The target is an Acb2/Tad1 hairpin domain-containing protein: MTSTAPDNDLYAGLDERQRAELDRRCDYHPPADLATAERHARWRAAVKVLMAEAMRSLPPGRESSLVLTALDDALMYGNAAIARPPMPSARPAGH

The starting design is an 86-residue minibinder: PPGETPAERYRRAVRIFDREFEELRQEFARDFAEWRRRADKGLRDGTMTEAEALRLLKAVAFRTAQKALDLNERYVRRAAGLEDNQ

Predicted structure:
């Protein structure tokens, strides 16, 4: 089977349905501004790499679902962190 | 660092994140392979229950997810210039 997708190890060992599900879980619709979009995209791409590793290592089933759920949670929490203003690292002067 | 432009700060933050995340991916892959070998053997030999194998897998996944979130938070802070060093 020949694919027009870029050659890389991300999709190695995954069939077409697994590839589609990986993309659907990890890809994101563009937000309103480019800088935030790039941060979301980078985070999504990073988590996608971990999910692909888990999918290659585990057949579909209970174990796979538990690992993917933990990574889904990370994806959600990280996207929320990107969307929110950064918290100040130091205590403000005055009380 | 002093004298760093916002563009240079962003590039540095990206560089650090990409490097550290690749290290995490490699660690995750090794942890997975190790868990798989131990679980396959333990389930076959009867020295490990399915529930124990699943619990160990959840621990690997949870630890990796927490490390990934830590890396993401450091990346966001570095890119914004709000690093908490150490």
């Amino acid at each position: 089977m020949t694919s027009t997708a870029p050659d890389n190890d991300l999709y190695a060992g995954l069939d077409e349905r697994q590839r589609a599900e990986l993309d659907r879980r990890c890809d994101y619709h563009p937000p309103a501004d480019l800088a935030t979009a790039e941060r979301h995209a980078r985070w999504r791409a990073a988590v996608k790499v971990l999910m692909a590793e888990a999918m290659r290592s585990l057949p579909p089933g209970r174990e796979s679902s538990l690992v993917l759920t933990a990574l889904d949670d990370a994806l959600m929490y990280g996207n929320a962190a990107i969307a929110r203003p950064p918290m100040p690292s130091a205590r403000p002067a005055g009380h | 660092p002093p004298g760093e432009t916002p563009a240079e700060r962003y590039r540095r933050a990206v560089r650090i994140f990409d490097r550290e995340f690749e290290e995490l991916r490699q660690e995750f892959a090794r942890d997975f392979a190790e868990w798989r070998r131990r679980a396959d053997k333990g389930l076959r030999d009867g020295t490990m229950t399915e529930a124990e194998a699943l619990r160990l897998l959840k621990a690997v996944a949870f630890r990796t997810a927490q490390k990934a979130l830590d890396l993401n938070e450091r990346y966001v802070r570095r890119a914004a210039g709000l690093e908490d060093n150490q």

The site is mostly helical. Binder helix 1 follows the target from Arg42 to Leu58, while helix 2 meets target Trp43 and residues from Arg62 onward. All structures are computed, and every verdict on binding rests on a prediction of the interface, not a measurement. Each mutant is made from, and compared with, the current lead, initially the starting binder.

Problem: Binder Asp18 forms a salt bridge with target Arg42. What does Asp18Val do?

Solution: The mutant is predicted to bind far worse and has no reliable pose. Valine is uncharged, so losing the salt bridge is the likely cause.

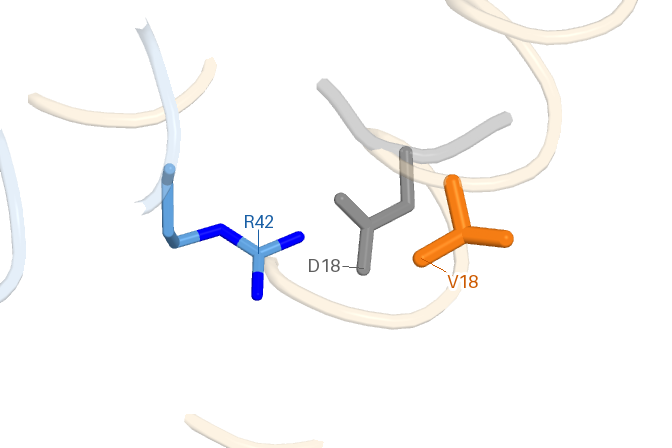
Asp18Val beside target Arg42, with the old side chain gray, the new one orange and the target blue. Dashes in these pictures mark polar contacts in a single prediction; a bond that most other predictions lack is treated as absent in the text.

Problem: Binder Leu54 rests against target Arg62, Glu63 and Leu66, and binder Leu57 against target Glu63 and Val67. How does Leu54Lys+Leu57Pro fare?

Solution: The modelled interface deteriorates, leaving the new contacts uncertain. Proline may distort helix 2, and lysine may repel target Arg62.

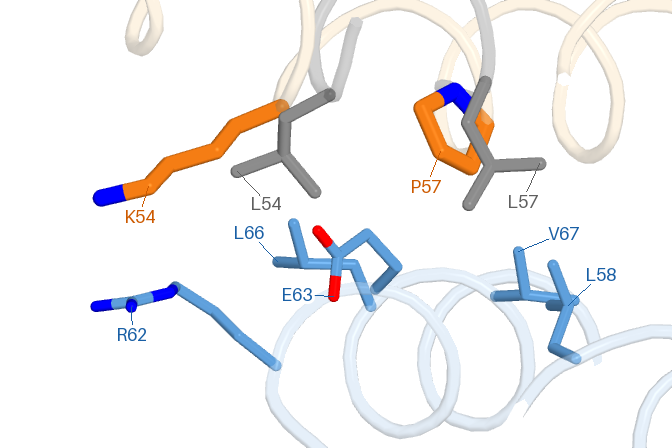
Leu54Lys+Leu57Pro near target Arg62, Glu63, Leu66 and Val67.

Problem: Leu57Asp+Arg77Gln replaces the same Leu57 and an arginine with no regular target partner. What follows?

Solution: The pair is predicted to be very harmful, and no dependable pose emerges. Aspartate probably fits poorly between the target's acidic Glu63 and nonpolar Val67, though its effect is not isolated.

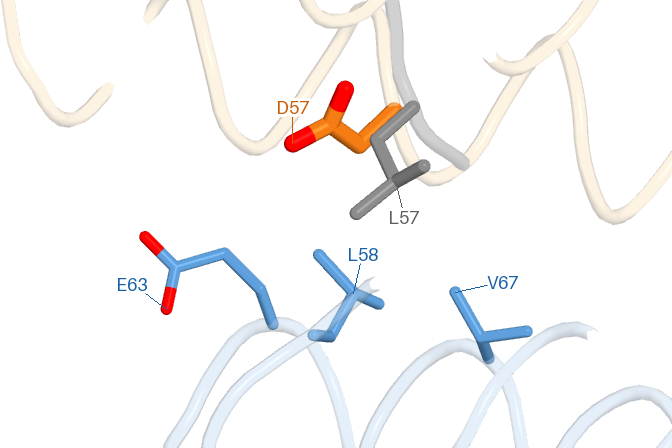
Leu57Asp overlaid on the earlier pose, near target Glu63 and Val67.

Problem: Binder Phe17 contacts target Arg42 and Ala46, and binder Ala68 contacts target Trp43. What about Phe17Gln+Ala68Ile?

Solution: Predicted binding is worse, with no clear placement. Glutamine gives up aromatic packing, and isoleucine may crowd the tryptophan; either could be responsible.

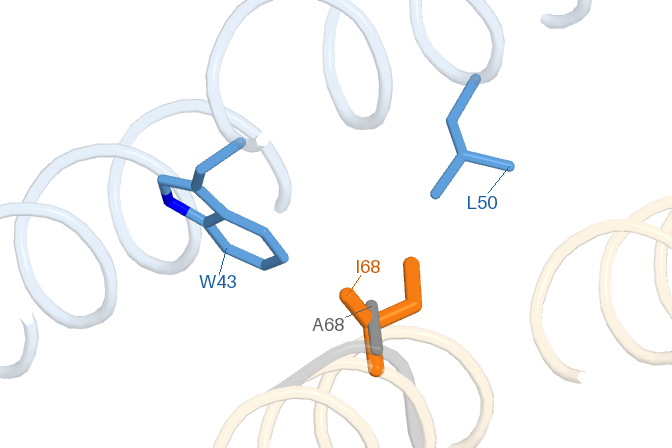
Ala68Ile overlaid on the earlier pose, near target Trp43 and Leu50.

Problem: Binder Arg36 hydrogen-bonds to the backbone of target Ser57, and binder Ala61 faces target Val67. What does Arg36Ala+Ala61Leu do?

Solution: The modelled interface deteriorates sharply, and the pose is unresolved. Alanine's side chain cannot supply that hydrogen bond, and leucine may be too large for position 61.

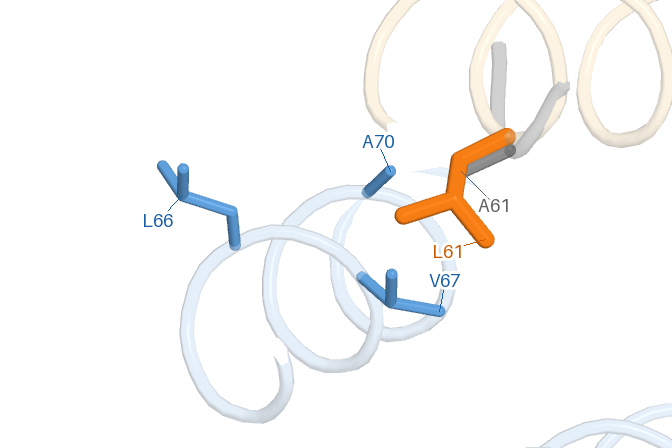
Ala61Leu overlaid on the earlier pose, near target Leu66, Val67 and Ala70.

Problem: Leu54Val+Leu57Ala shortens both binder leucines that meet target Glu63. How does it compare?

Solution: It is predicted to bind worse. Its contacts cannot be assigned, but shorter side chains plausibly leave target Leu66 and Val67 less covered.

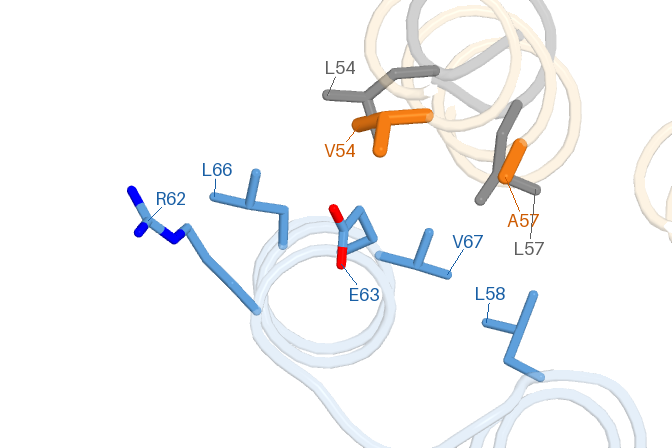
Leu54Val+Leu57Ala near target Glu63, Leu66 and Val67.

Problem: Binder Phe21 lies against target Ala46 and Leu50, and binder Ala61 against target Val67. What comes of Phe21Met+Ala61Phe?

Solution: This mutant is predicted to bind far worse and lacks a trustworthy pose. A ring at 61 may hold the helices off the target, while methionine may fill position 21 less well.

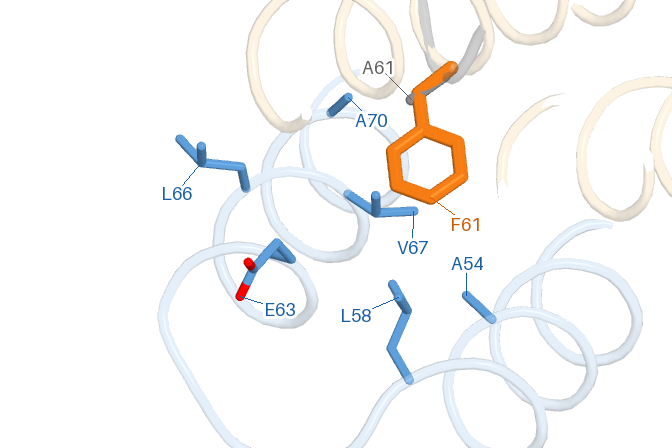
Ala61Phe overlaid on the earlier pose, near target Leu66, Val67 and Ala70.

Problem: Binder Arg25 lies across target Val49 and Leu50 and forms a salt bridge with Glu53. Binder Leu82, in a loop, grazes target Pro86. How does Arg25Asp+Leu82Val fare?

Solution: It is predicted to be very harmful, with uncertain placement. The likelier cause is aspartate, which would repel the glutamate that arginine attracts.

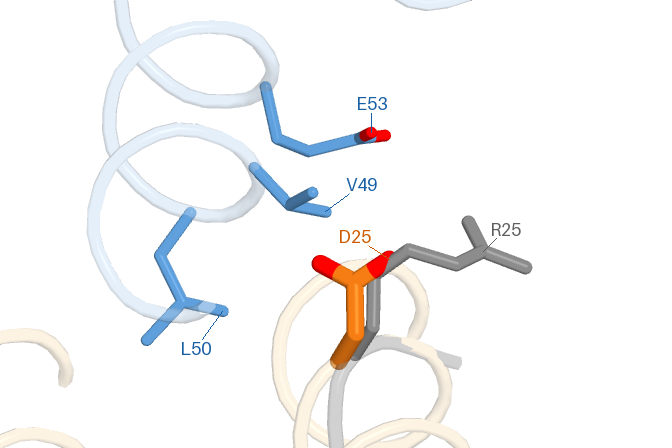
Arg25Asp overlaid on the earlier pose, near target Val49, Leu50 and Glu53.

Problem: Binder Phe32 meets target Ala54, Ser57, Leu58 and Val67, and binder Leu54 meets target Arg62, Glu63 and Leu66. What does Phe32His+Leu54Trp do?

Solution: The modelled interface deteriorates greatly, leaving no credible pose. Histidine may be too polar for its patch, and tryptophan too bulky.

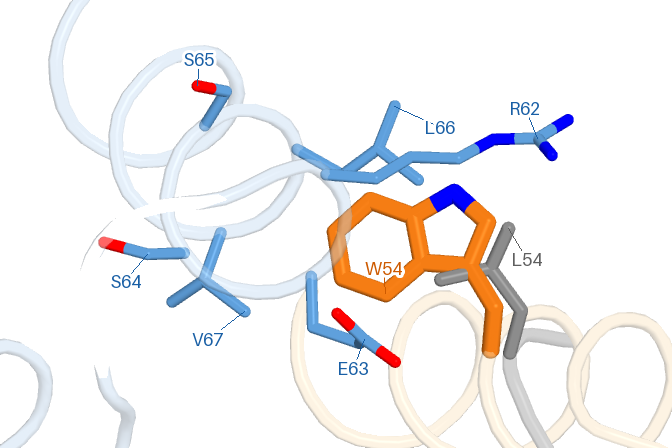
Leu54Trp overlaid on the earlier pose, near target Arg62, Glu63 and Leu66.

Problem: Leu54Trp+Leu69Thr pairs that tryptophan with a mutation of binder Leu69, which contacts target Trp43, Ala74 and Tyr77. What happens?

Solution: Predicted binding is worse, and the contacts are unclear. Threonine probably covers this nonpolar patch less well, but the tryptophan's share cannot be separated.

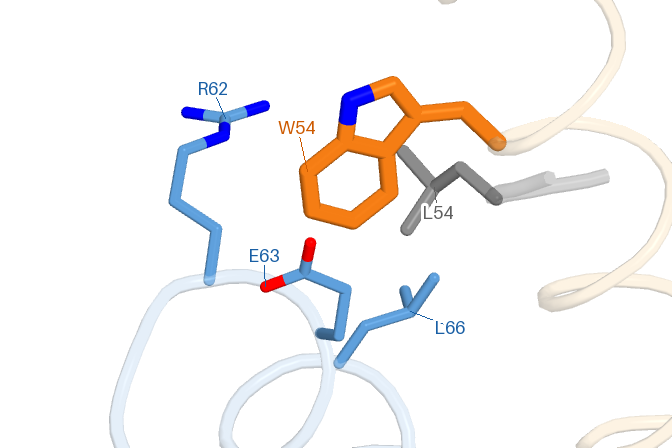
Leu54Trp near target Arg62, Glu63 and Leu66.

Problem: Binder Tyr10, on helix 1, only brushes target Glu38. What is the effect of Tyr10Glu?

Solution: The mutant is predicted to bind far better and becomes the current lead. Glu10 forms a salt bridge with target Arg39, which likely explains the gain. Binder Phe17 also reaches target Trp43, while binder Ala29 and Phe32 lose target Glu53 and Ala54, respectively.

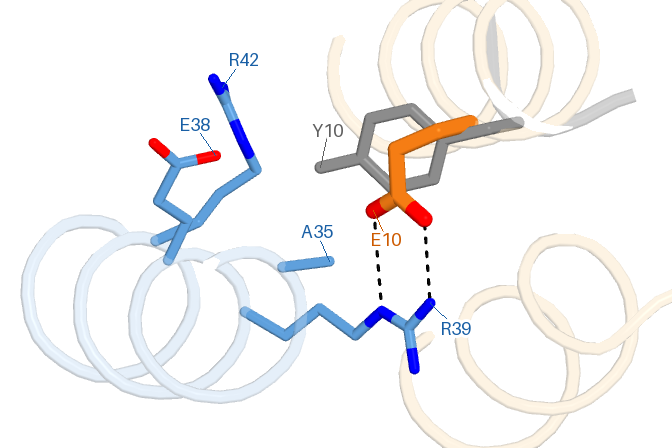
Tyr10Glu near target Glu38, Arg39 and Arg42.

Problem: Binder Val14 touches target Arg42, and binder Arg25 still engages target Val49, Leu50 and Glu53. What about Val14Gln+Arg25Trp?

Solution: The modelled interface deteriorates sharply. The binder shifts, with Gln14 skimming target Pro6 and Asn8, and Trp25 lying on target Glu53, Ala54 and Ser57. Losing the salt bridge at 25 may remove an anchor.

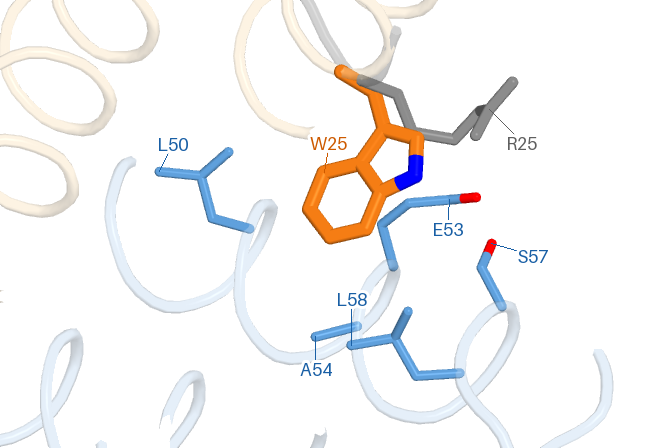
Arg25Trp near target Glu53, Ala54 and Ser57, with the old binder overlaid on the new pose.

Problem: Val14Ala+Ala80Ile changes that same valine and binder Ala80, which lightly touches target Pro86 from helix 2. How does it compare?

Solution: The pair is predicted to be helpful and is carried forward. Ala14 still contacts target Arg42, which gains a hydrogen bond from binder Tyr75, and Ile80 settles against target Pro86. Extra nonpolar packing may help, though neither mutation is tested alone.

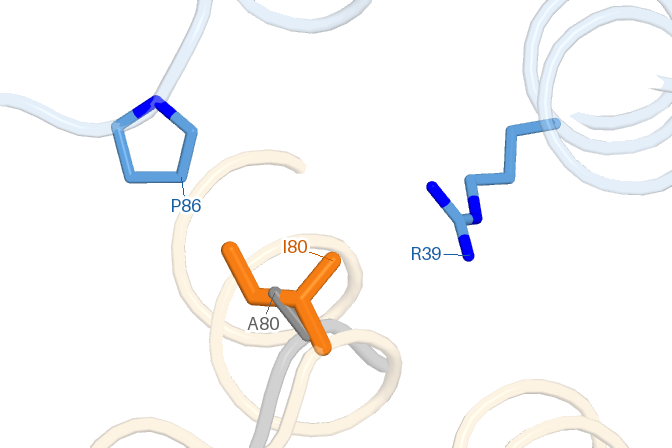
Ala80Ile near target Arg39 and Pro86.

Problem: Binder Glu10 pairs with target Arg39, and binder Lys58 leans on target Leu66. What does Glu10Ala+Lys58Val do?

Solution: The mutant is predicted to bind far worse and cannot be placed reliably. This fits an important salt bridge at 10, although shortening residue 58 may contribute.

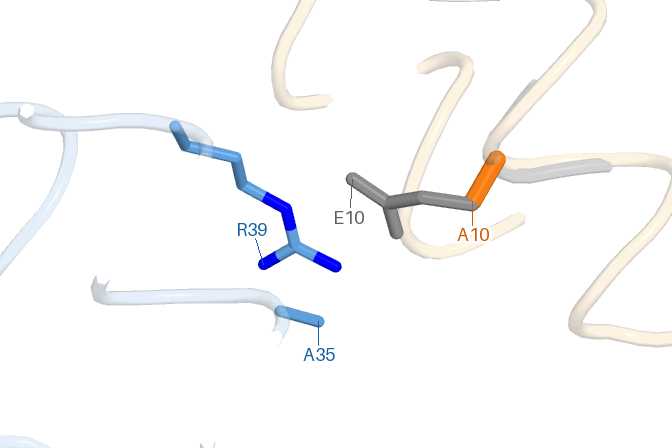
Glu10Ala overlaid on the earlier pose, near target Ala35 and Arg39.

Problem: Binder Ala79, on helix 2, scarcely reaches target Arg39. What follows from Ala79Ile?

Solution: It is predicted to be harmful. Ile79 presses against target Arg39, but binder Tyr75 loses its hydrogen bond to target Arg42. Added bulk may disturb the polar contacts around these arginines.

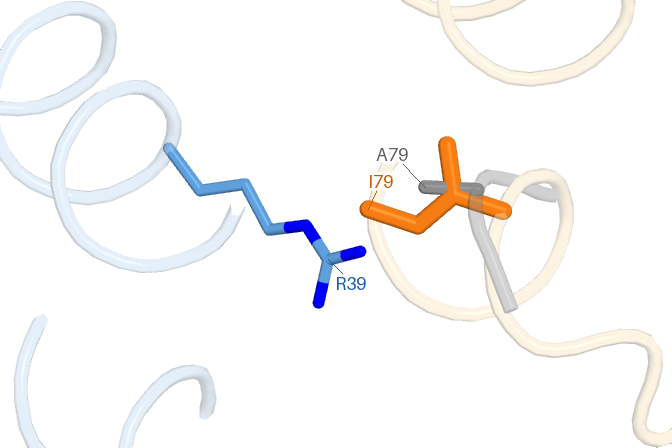
Ala79Ile beside target Arg39.

Problem: Binder Arg25 pairs with target Glu53, while binder Tyr75 contacts target Arg39 and Arg42, hydrogen-bonding to the latter. How does Arg25Asp+Tyr75Lys fare?

Solution: Predicted binding is far worse, with no settled pose. Each mutation brings like charges together, so repulsion is a plausible cause.

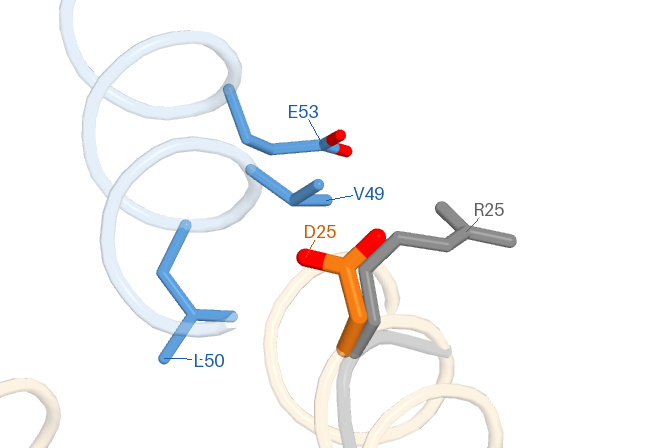
Arg25Asp overlaid on the earlier pose, near target Val49, Leu50 and Glu53.

Problem: Binder Phe32 now rests on target Ser57 and Leu58, while binder Phe62 has no consistent target partner. What does Phe32Leu+Phe62Asp do?

Solution: The modelled interface improves, making this the current lead. Leu32 keeps both contacts and adds target Glu53, while Asp62 just grazes target Ala70. Binder Phe28 gains target Val67, and binder Ala29 regains target Glu53. A smaller but still nonpolar residue 32 may let helix 1 sit closer, though Asp62 could also contribute.

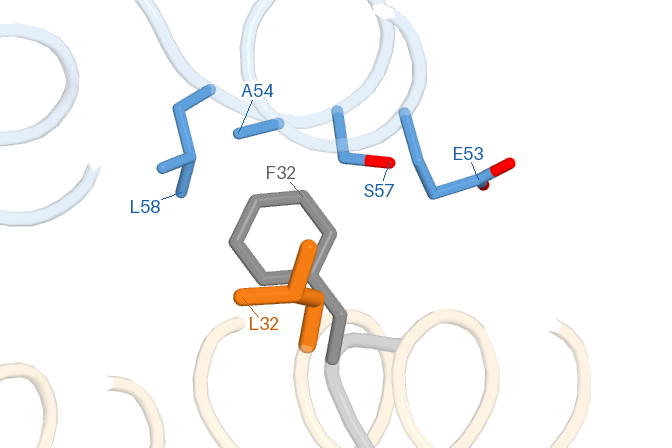
Phe32Leu near target Glu53, Ser57 and Leu58.

Problem: Binder Ala61 still touches target Val67. What is the effect of Ala61Val?

Solution: It is predicted to be harmless but offers no clear gain, so the current lead stays. Val61 contacts target Val67, Ala70 and Leu71, while binder Phe28 loses target Val67. These changes may cancel out.

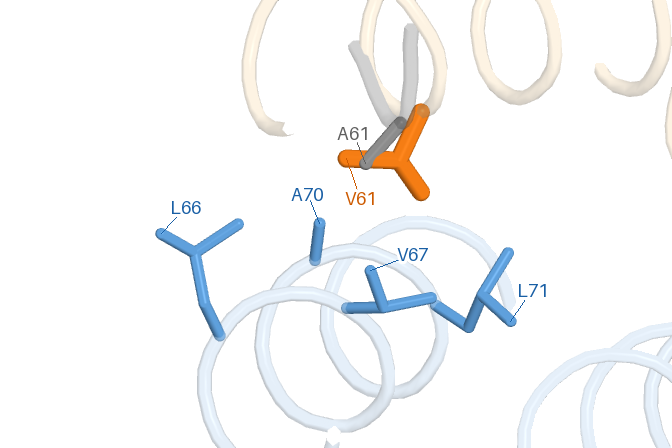
Ala61Val near target Val67, Ala70 and Leu71.

The best design overall carries Tyr10Glu+Val14Ala+Phe32Leu+Phe62Asp+Ala80Ile and is predicted to bind far better than the start: PPGETPAERERRAARIFDREFEELRQEFARDLAEWRRRADKGLRDGTMTEAEALRLLKAVADRTAQKALDLNERYVRRAIGLEDNQ

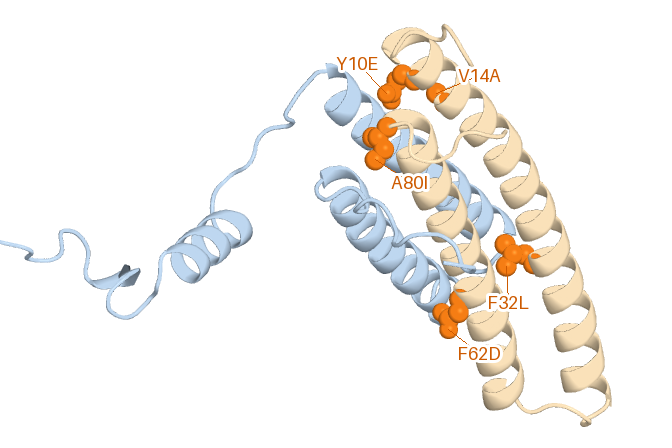
The final complex, with the target pale blue, the binder pale orange and side chains that differ from the start as orange spheres.

Against this target, the predictions favor complementary charges along binder helix 1: Glu10 for target Arg39, Asp18 for target Arg42, and Arg25 for target Glu53. Single mutations support the first two, while the evidence for the third comes from paired mutations.

They also favor nonpolar packing. Binder Phe17, Phe21 and Phe28 cover the target helix from Trp43 to Ala54, binder Leu54 and Leu57 cover target Leu66 and Val67, and binder Leu69 meets target Trp43 and Tyr77. Binder Tyr75 lies against target Arg39 and Arg42. Leucine at binder position 32 and isoleucine at 80 each belong to a favorable pair.

The predictions argue for alanine or valine at binder position 61 and alanine at 79, and more tentatively at 68. They argue against like charges facing each other, proline within helix 2, and polar replacements for the binder's packed nonpolar residues.